Side-chain swaps in a minibinder against a DUF5615 domain-containing protein

Target, a DUF5615 domain-containing protein from Alphaproteobacteria (possibly one domain of it): MYRITLECHGVPAAAGDEAARDITDAFRLRYSREHNVVCTFTDGRLRLVAENDYDSEGLNLMDEFSDNISAYVESFDGDIKLVSVEILC

Starting minibinder, 92 residues: SKRAKLVKLVRELKDKLIERIVEENPQIKGYMKNDKVQRLVAKIELLLIKMARERGLTTKEEVEALAEEKKPEYTKALVELVEEEEKNGGNQ

Modelled complex:
Amino acid sequence: MYRITLECHGVPAAAGDEAARDITDAFRLRYSREHNVVCTFTDGRLRLVAENDYDSEGLNLMDEFSDNISAYVESFDGDIKLVSVEILC
Amino acid sequence: SKRAKLVKLVRELKDKLIERIVEENPQIKGYMKNDKVQRLVAKIELLLIKMARERGLTTKEEVEALAEEKKPEYTKALVELVEEEEKNGGNQ
């Protein structure tokens, strides 16, 4: 089991809180392979934490996060950063 | 809020769109739990949300029209993915 933390910077303060809620809801509703998903917004950053059993490099989650940002954050052009991948027993 | 209502509306109409696509293309039905198919269905929802927001859609009728507009493209994508999955090993 991996715990993966991603960040996305440069998100407008006016959009961030609602986007974080929308992204959390979307992951919980539509992504059955991703577990315990939380997206939060602080200081211009969206932060996604999720757990799965297959994505050891976080690349699949990064692709999914990118898709969700495109849907919920208008006119966004920043980068997603892999913060960490933790192995859970 | 207006955004929350739109997202909920798109999600509901996307579910109905997928049901109709599956009814019209029965070969998809056995692949609805396939990981790649699930990811494509989730991506279709996000694309519809993006387009509905960009076009300023607010009513059920407007979102239904968008879904009908995109149906041929999404049908083709789902059928092609399922056919590729069937060729590569066939599963559910």

The site on the target combined acidic residues (E18, D22, D67), a stretch carrying R30, Y31 and R33, and a helix end formed by S70, A71 and Y72. The binder faced it with helix 1, through residues from R3 to D15, and helix 2, through residues from D35 to R53. All structures and binding effects described here were computed, and none was measured. Each round made one or two swaps in the running best, initially the starting design, and was judged against it. Swapped residues always belong to the binder.

Round 1. D35S+L46V shortened two side chains on helix 2. D35 had formed a salt bridge with target R33, and L46 had rested against target D67, N68, A71 and Y72. Predicted binding was reduced, and the pair was dropped. S35 still touched R33 but offered it no charge, while V46 reached only D67 and A71. Binder R53 gained a hydrogen bond to the backbone of target S70. Either swap could have caused the loss.

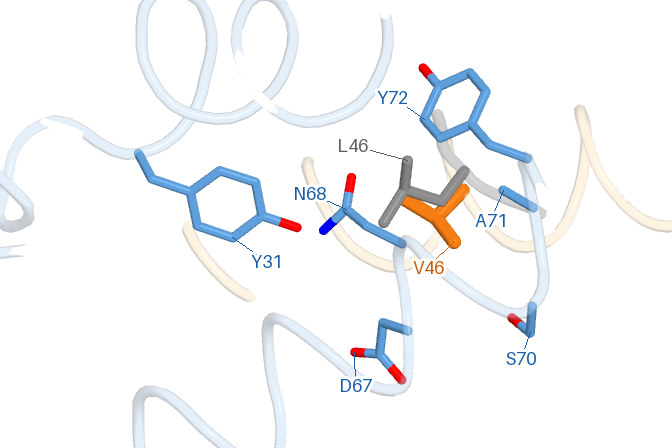
L46V near target D67, N68, A71 and Y72, with the old side chain gray, the new one orange and target residues blue, as in all close-ups. Each close-up shows one of several predicted models, with close polar atoms joined by dashes; the discussion ignores those that don't recur across predictions.

Round 2. D15S+L46Y replaced an aspartate paired with target R30 and the leucine lying against target D67, N68, A71 and Y72. The predicted loss was large. The binder could not be placed reliably, so its new contacts were unknown. Removing a charge partner of R30 or crowding the target helix with a tyrosine ring were both plausible causes.

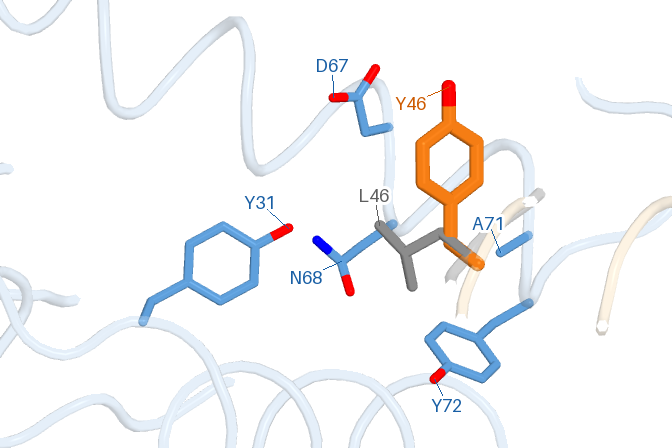
L46Y with target Y31, D67, N68, A71 and Y72.

Round 3. R11F+E45Y exchanged two charged residues for aromatic ones. R11 had hydrogen-bonded to target Y72 while lying near the positive charge of target R30, and E45 had lain against R30 in a salt bridge. The modelled interaction became much weaker. No dependable arrangement of the complex emerged, and since both swaps removed a polar contact, this round could not divide the blame.

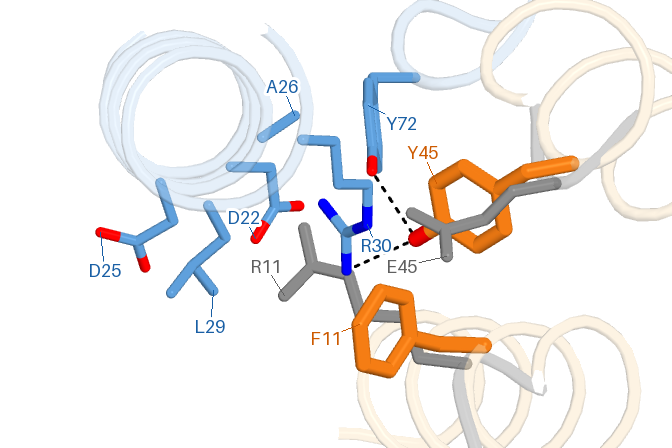
R11F+E45Y with target D22, L29, R30 and Y72.

Round 4. E45Q turned the glutamate paired with target R30 into an amide of nearly the same size. This alone was predicted to diminish binding sharply, and the binder's position became uncertain. Because glutamine keeps the length of glutamate and can still form hydrogen bonds, the missing negative charge was the likeliest cause.

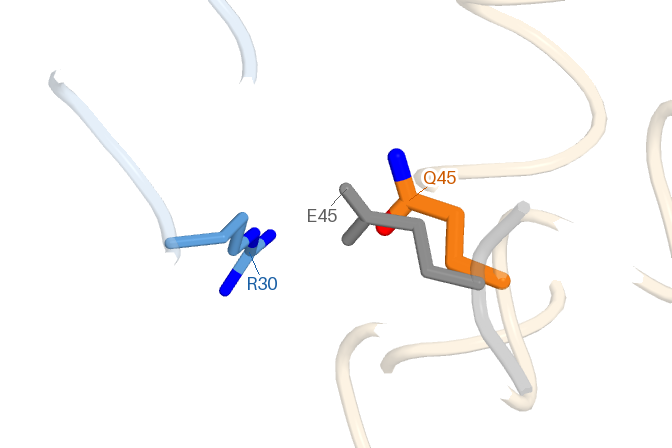
E45Q beside target R30.

Round 5. E45Y, this time by itself, put a tyrosine in place of the same salt-bridge partner of target R30. The variant was far less likely to bind, by the model, and gave no trustworthy structure of the complex. A neutral ring apparently could not stand in for the carboxylate. This swap was enough to explain round 3, leaving the effect of R11F unknown.

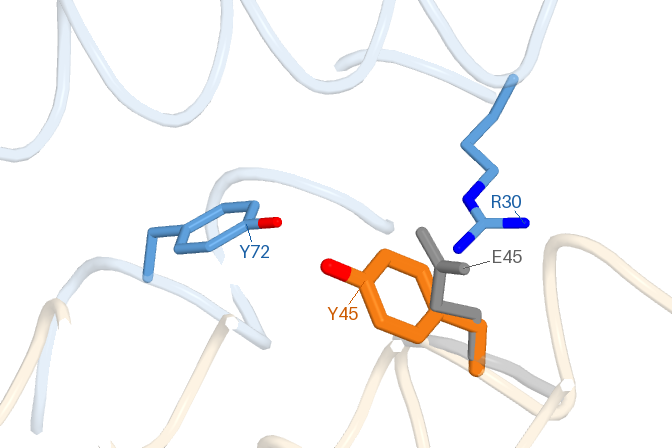
E45Y with target R30 and Y72.

Round 6. K50A cut back a helix 2 lysine that had donated a hydrogen bond to target S70. A predicted loss followed. A50 only grazed target S70 and A71, which suggested that the reach and polar tip of lysine were useful at this end of the target helix.

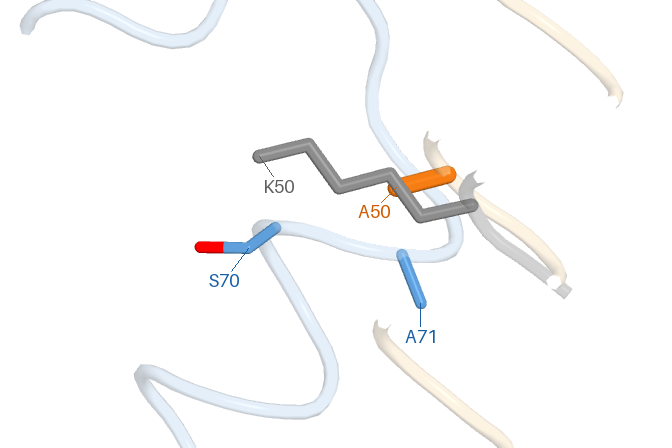
K50A next to target S70 and A71.

Round 7. R3E+R39Q altered both interface helices. R3 had formed salt bridges with target E18 and D22, leaned on E18 and target Y72, and hydrogen-bonded to the Y72 backbone. R39 had hydrogen-bonded to target N60. Predicted binding was greatly reduced, with no reliable placement of the binder. A glutamate facing E18 and D22 would probably be repelled, although R39Q may have contributed.

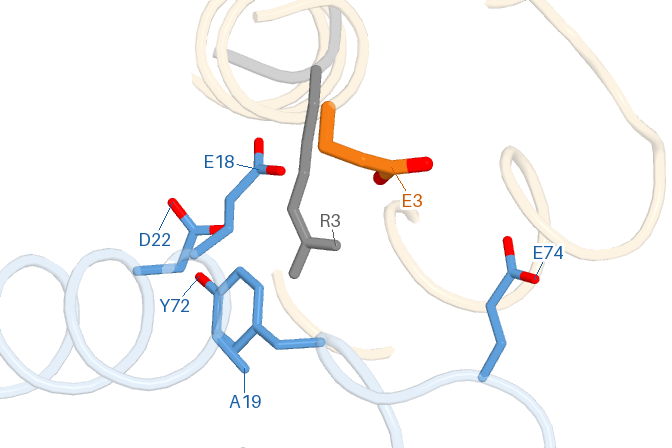
R3E among target E18, D22, Y72 and E74.

Round 8. R3E+R53A combined the same charge reversal with truncation of R53, which had touched target Y72 and hydrogen-bonded to the backbone of target A71. Again the predicted loss was large, and the new contacts could not be established. The shared swap cast suspicion on an acid at position 3, but R3E was never tested alone.

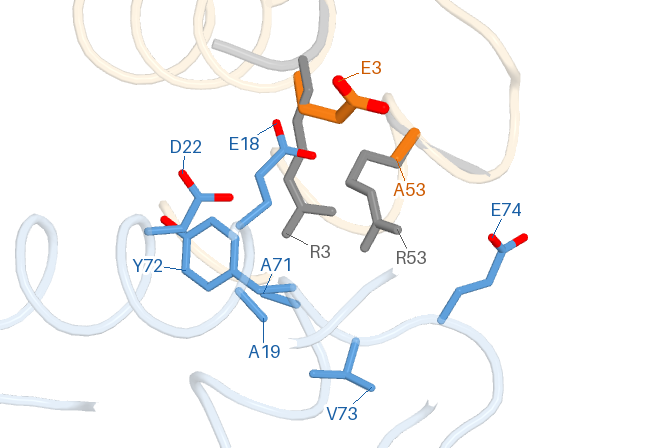
R3E+R53A, superimposed on the earlier design's pose, with target E18, D22, A71 and Y72.

Round 9. R3I+K50E made the partner of target E18 and D22 hydrophobic and reversed the charge of the lysine bonded to target S70. The modelled interaction got far weaker, so the starting design remained the running best. No well-defined complex was obtained. Isoleucine cannot pair with acids, and round 6 had already suggested a role for K50, so both swaps may have cost something.

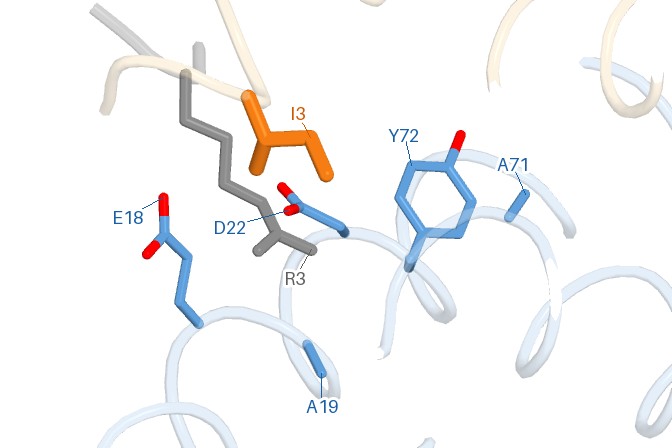
R3I with target E18, A19, D22 and Y72.

Round 10. K14V placed a small hydrophobic residue on helix 1, where the lysine had held its positive charge close to target R30. The predicted gain was large, and this variant became the running best. V14 itself hardly met R30. Nearby, binder R11 gained hydrogen bonds to the backbone of target D22 and, through its own backbone, to R30. Binder Q38 also gained one to target S32. The benefit probably came from relieving repulsion and letting other residues settle against the target.

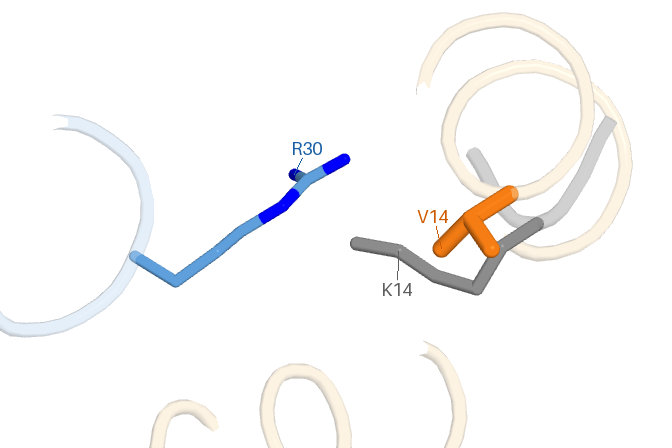
K14V beside target R30.

Round 11. E45Q was repeated with V14 present, again neutralizing the glutamate salt-bridged to target R30. Predicted binding fell steeply, and the swap was discarded. This time the contacts could be read: Q45 still lay against R30 and hydrogen-bonded to it, but the salt bridge was gone. The backbone of binder R11 also lost its bond to R30, while binder R53 gained contact with target E74. A neutral hydrogen bond seemed a poor replacement for the charge pair.

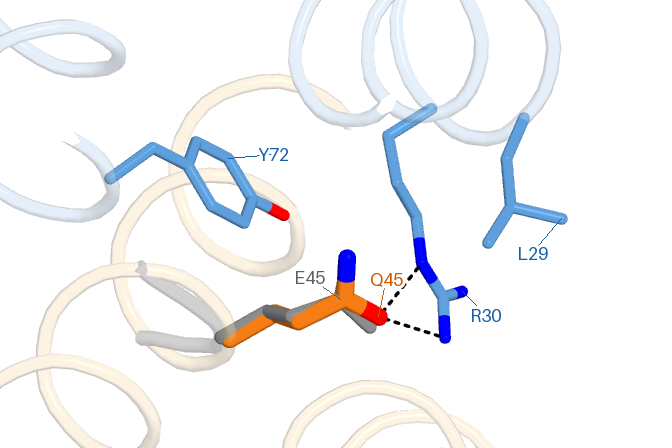
E45Q with target L29, R30 and Y72.

Round 12. D35E added one methylene group to the acid paired with target R33. Predicted binding was essentially unchanged, and D35 was retained. E35 preserved both the packing and the salt bridge, so this position appeared to accept either length. Elsewhere, binder R53 lost a salt bridge with target E74 and a hydrogen bond to the backbone of target Y72, at no evident net cost.

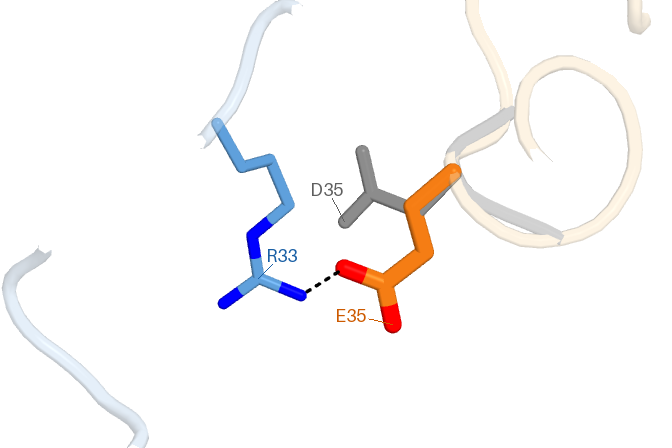
D35E next to target R33.

Round 13. Q38E+L46A made the glutamine bonded to target S32 acidic and trimmed the leucine that touched target D67, N68, A71 and Y72. The pair was predicted to boost binding, and both swaps joined K14V in the running best. E38 kept the bond to S32, A46 touched only D67, and binder I49 now reached A71, while binder R53 lost its bond to the Y72 backbone. Extra negative charge may have suited the stretch between target R30 and R33, or alanine may have let the helices fit together better. Neither swap was isolated, and the loss with valine in round 1 cautioned against assuming that smaller was always better at position 46.

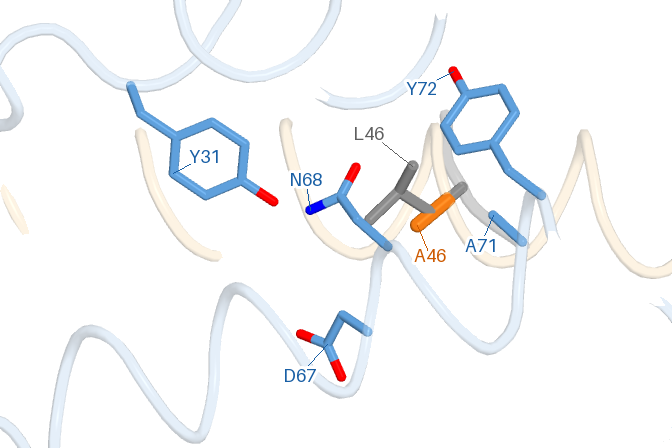
L46A with target Y31, D67, N68, A71 and Y72.

Round 14. V7I slightly enlarged a helix 1 residue that sat against target Y72. The modelled interaction was about as strong as before, and the swap was not kept. I7 touched target D22 as well as Y72, but binder R3 no longer packed against Y72, and binder S1 lost a hydrogen bond to target E18. These changes may have cancelled out.

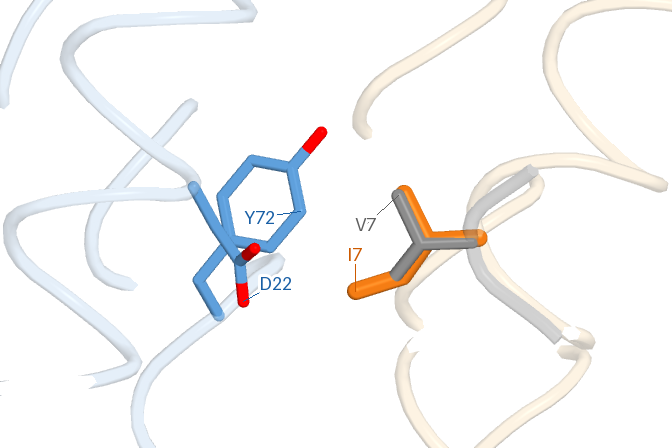
V7I with target D22 and Y72.

Round 15. K43R+Q92N changed a helix 2 lysine that only brushed target D67 and the last residue of the chain, which had no lasting contact with the target. There was no clear predicted gain or loss, so the running best stood. R43 formed a salt bridge with D67, while binder R39 lost its own with target E64, and N92 remained uninvolved. One charge pair had apparently been traded for another.

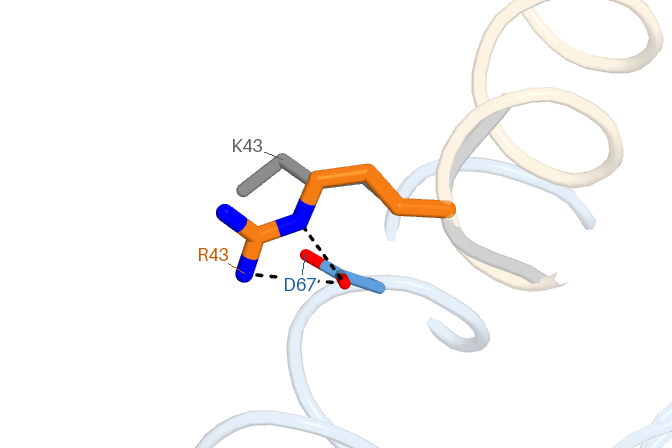
K43R beside target D67.

Round 16. E45N substituted a shorter, neutral amide for the glutamate paired with target R30. By the model, the variant was less likely to bind, and it was set aside. Like glutamine, N45 touched R30 and hydrogen-bonded to it without a salt bridge, again pointing to the charge. The contacts did not explain why this loss was milder.

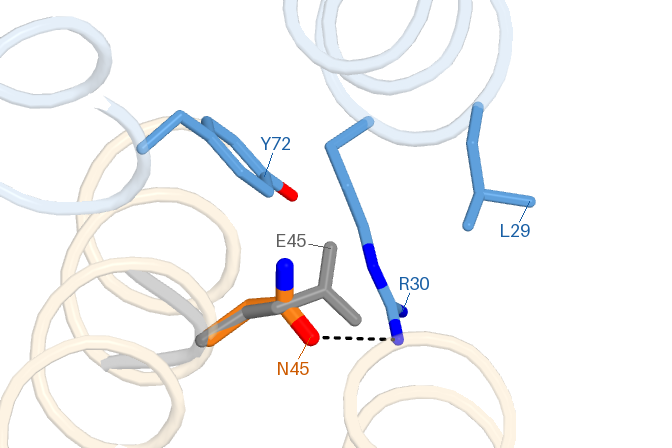
E45N with target L29, R30 and Y72.

Round 17. R3N+D35W replaced the arginine engaging target E18, D22 and Y72, along with the aspartate paired with target R33. Predicted binding stayed about the same, and neither swap was carried forward. N3 made only marginal contact with E18, whereas W35 lay against target R33 and Y54. Binder R39 and K50 still touched target E64 and S70 but lost their salt bridge and hydrogen bond, respectively. The broad tryptophan ring may have offset the lost polar contacts, or those contacts may have mattered little in this version of the binder.

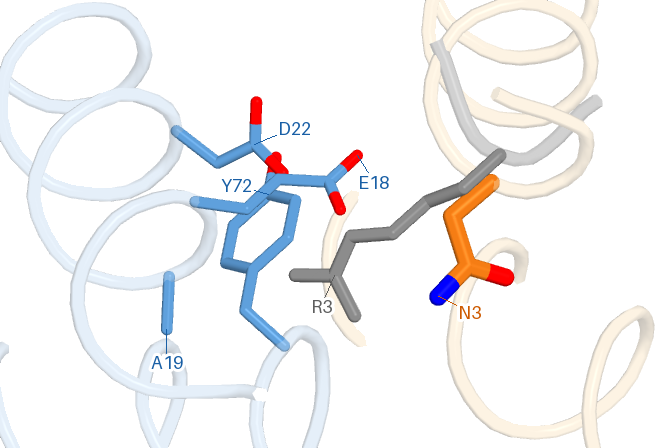
R3N among target E18, A19, D22 and Y72.

The best design overall came from round 13 and carried K14V+Q38E+L46A. Its predicted binding was greatly improved over the start, and its interface was modelled with confidence.

Final sequence: SKRAKLVKLVRELVDKLIERIVEENPQIKGYMKNDKVERLVAKIEALLIKMARERGLTTKEEVEALAEEKKPEYTKALVELVEEEEKNGGNQ

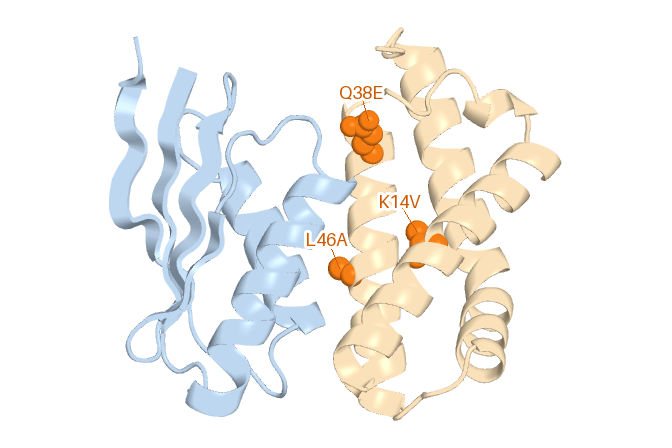
The whole final complex, with the target pale blue, the binder pale orange and the side chains changed by K14V+Q38E+L46A as orange spheres.

The predictions most clearly favored charge complementarity around target R30. Binder position 45 called for glutamate, since glutamine, asparagine and tyrosine each reduced predicted binding on their own. Position 14 was much better served by neutral valine than by lysine. Binder D15 gave R30 another acidic partner, though its share was not isolated. Alongside, binder E38 bonded to target S32, and position 35 accepted either acid opposite target R33.

Around target D67 to Y72, the favored design used compact or branched hydrophobic side chains at binder V7, A46 and I49, bordered by hydrogen bonds from the long basic side chains of R11, K50 and R53. Binder R3 and R39 met target acids, although asparagine was tolerated at position 3 together with W35. The predictions argued against neutralizing position 45, placing a positive charge at 14 and cutting K50 to alanine. Tyrosine at 46 and glutamate or isoleucine at 3 were also suspect, but only on the evidence of paired swaps.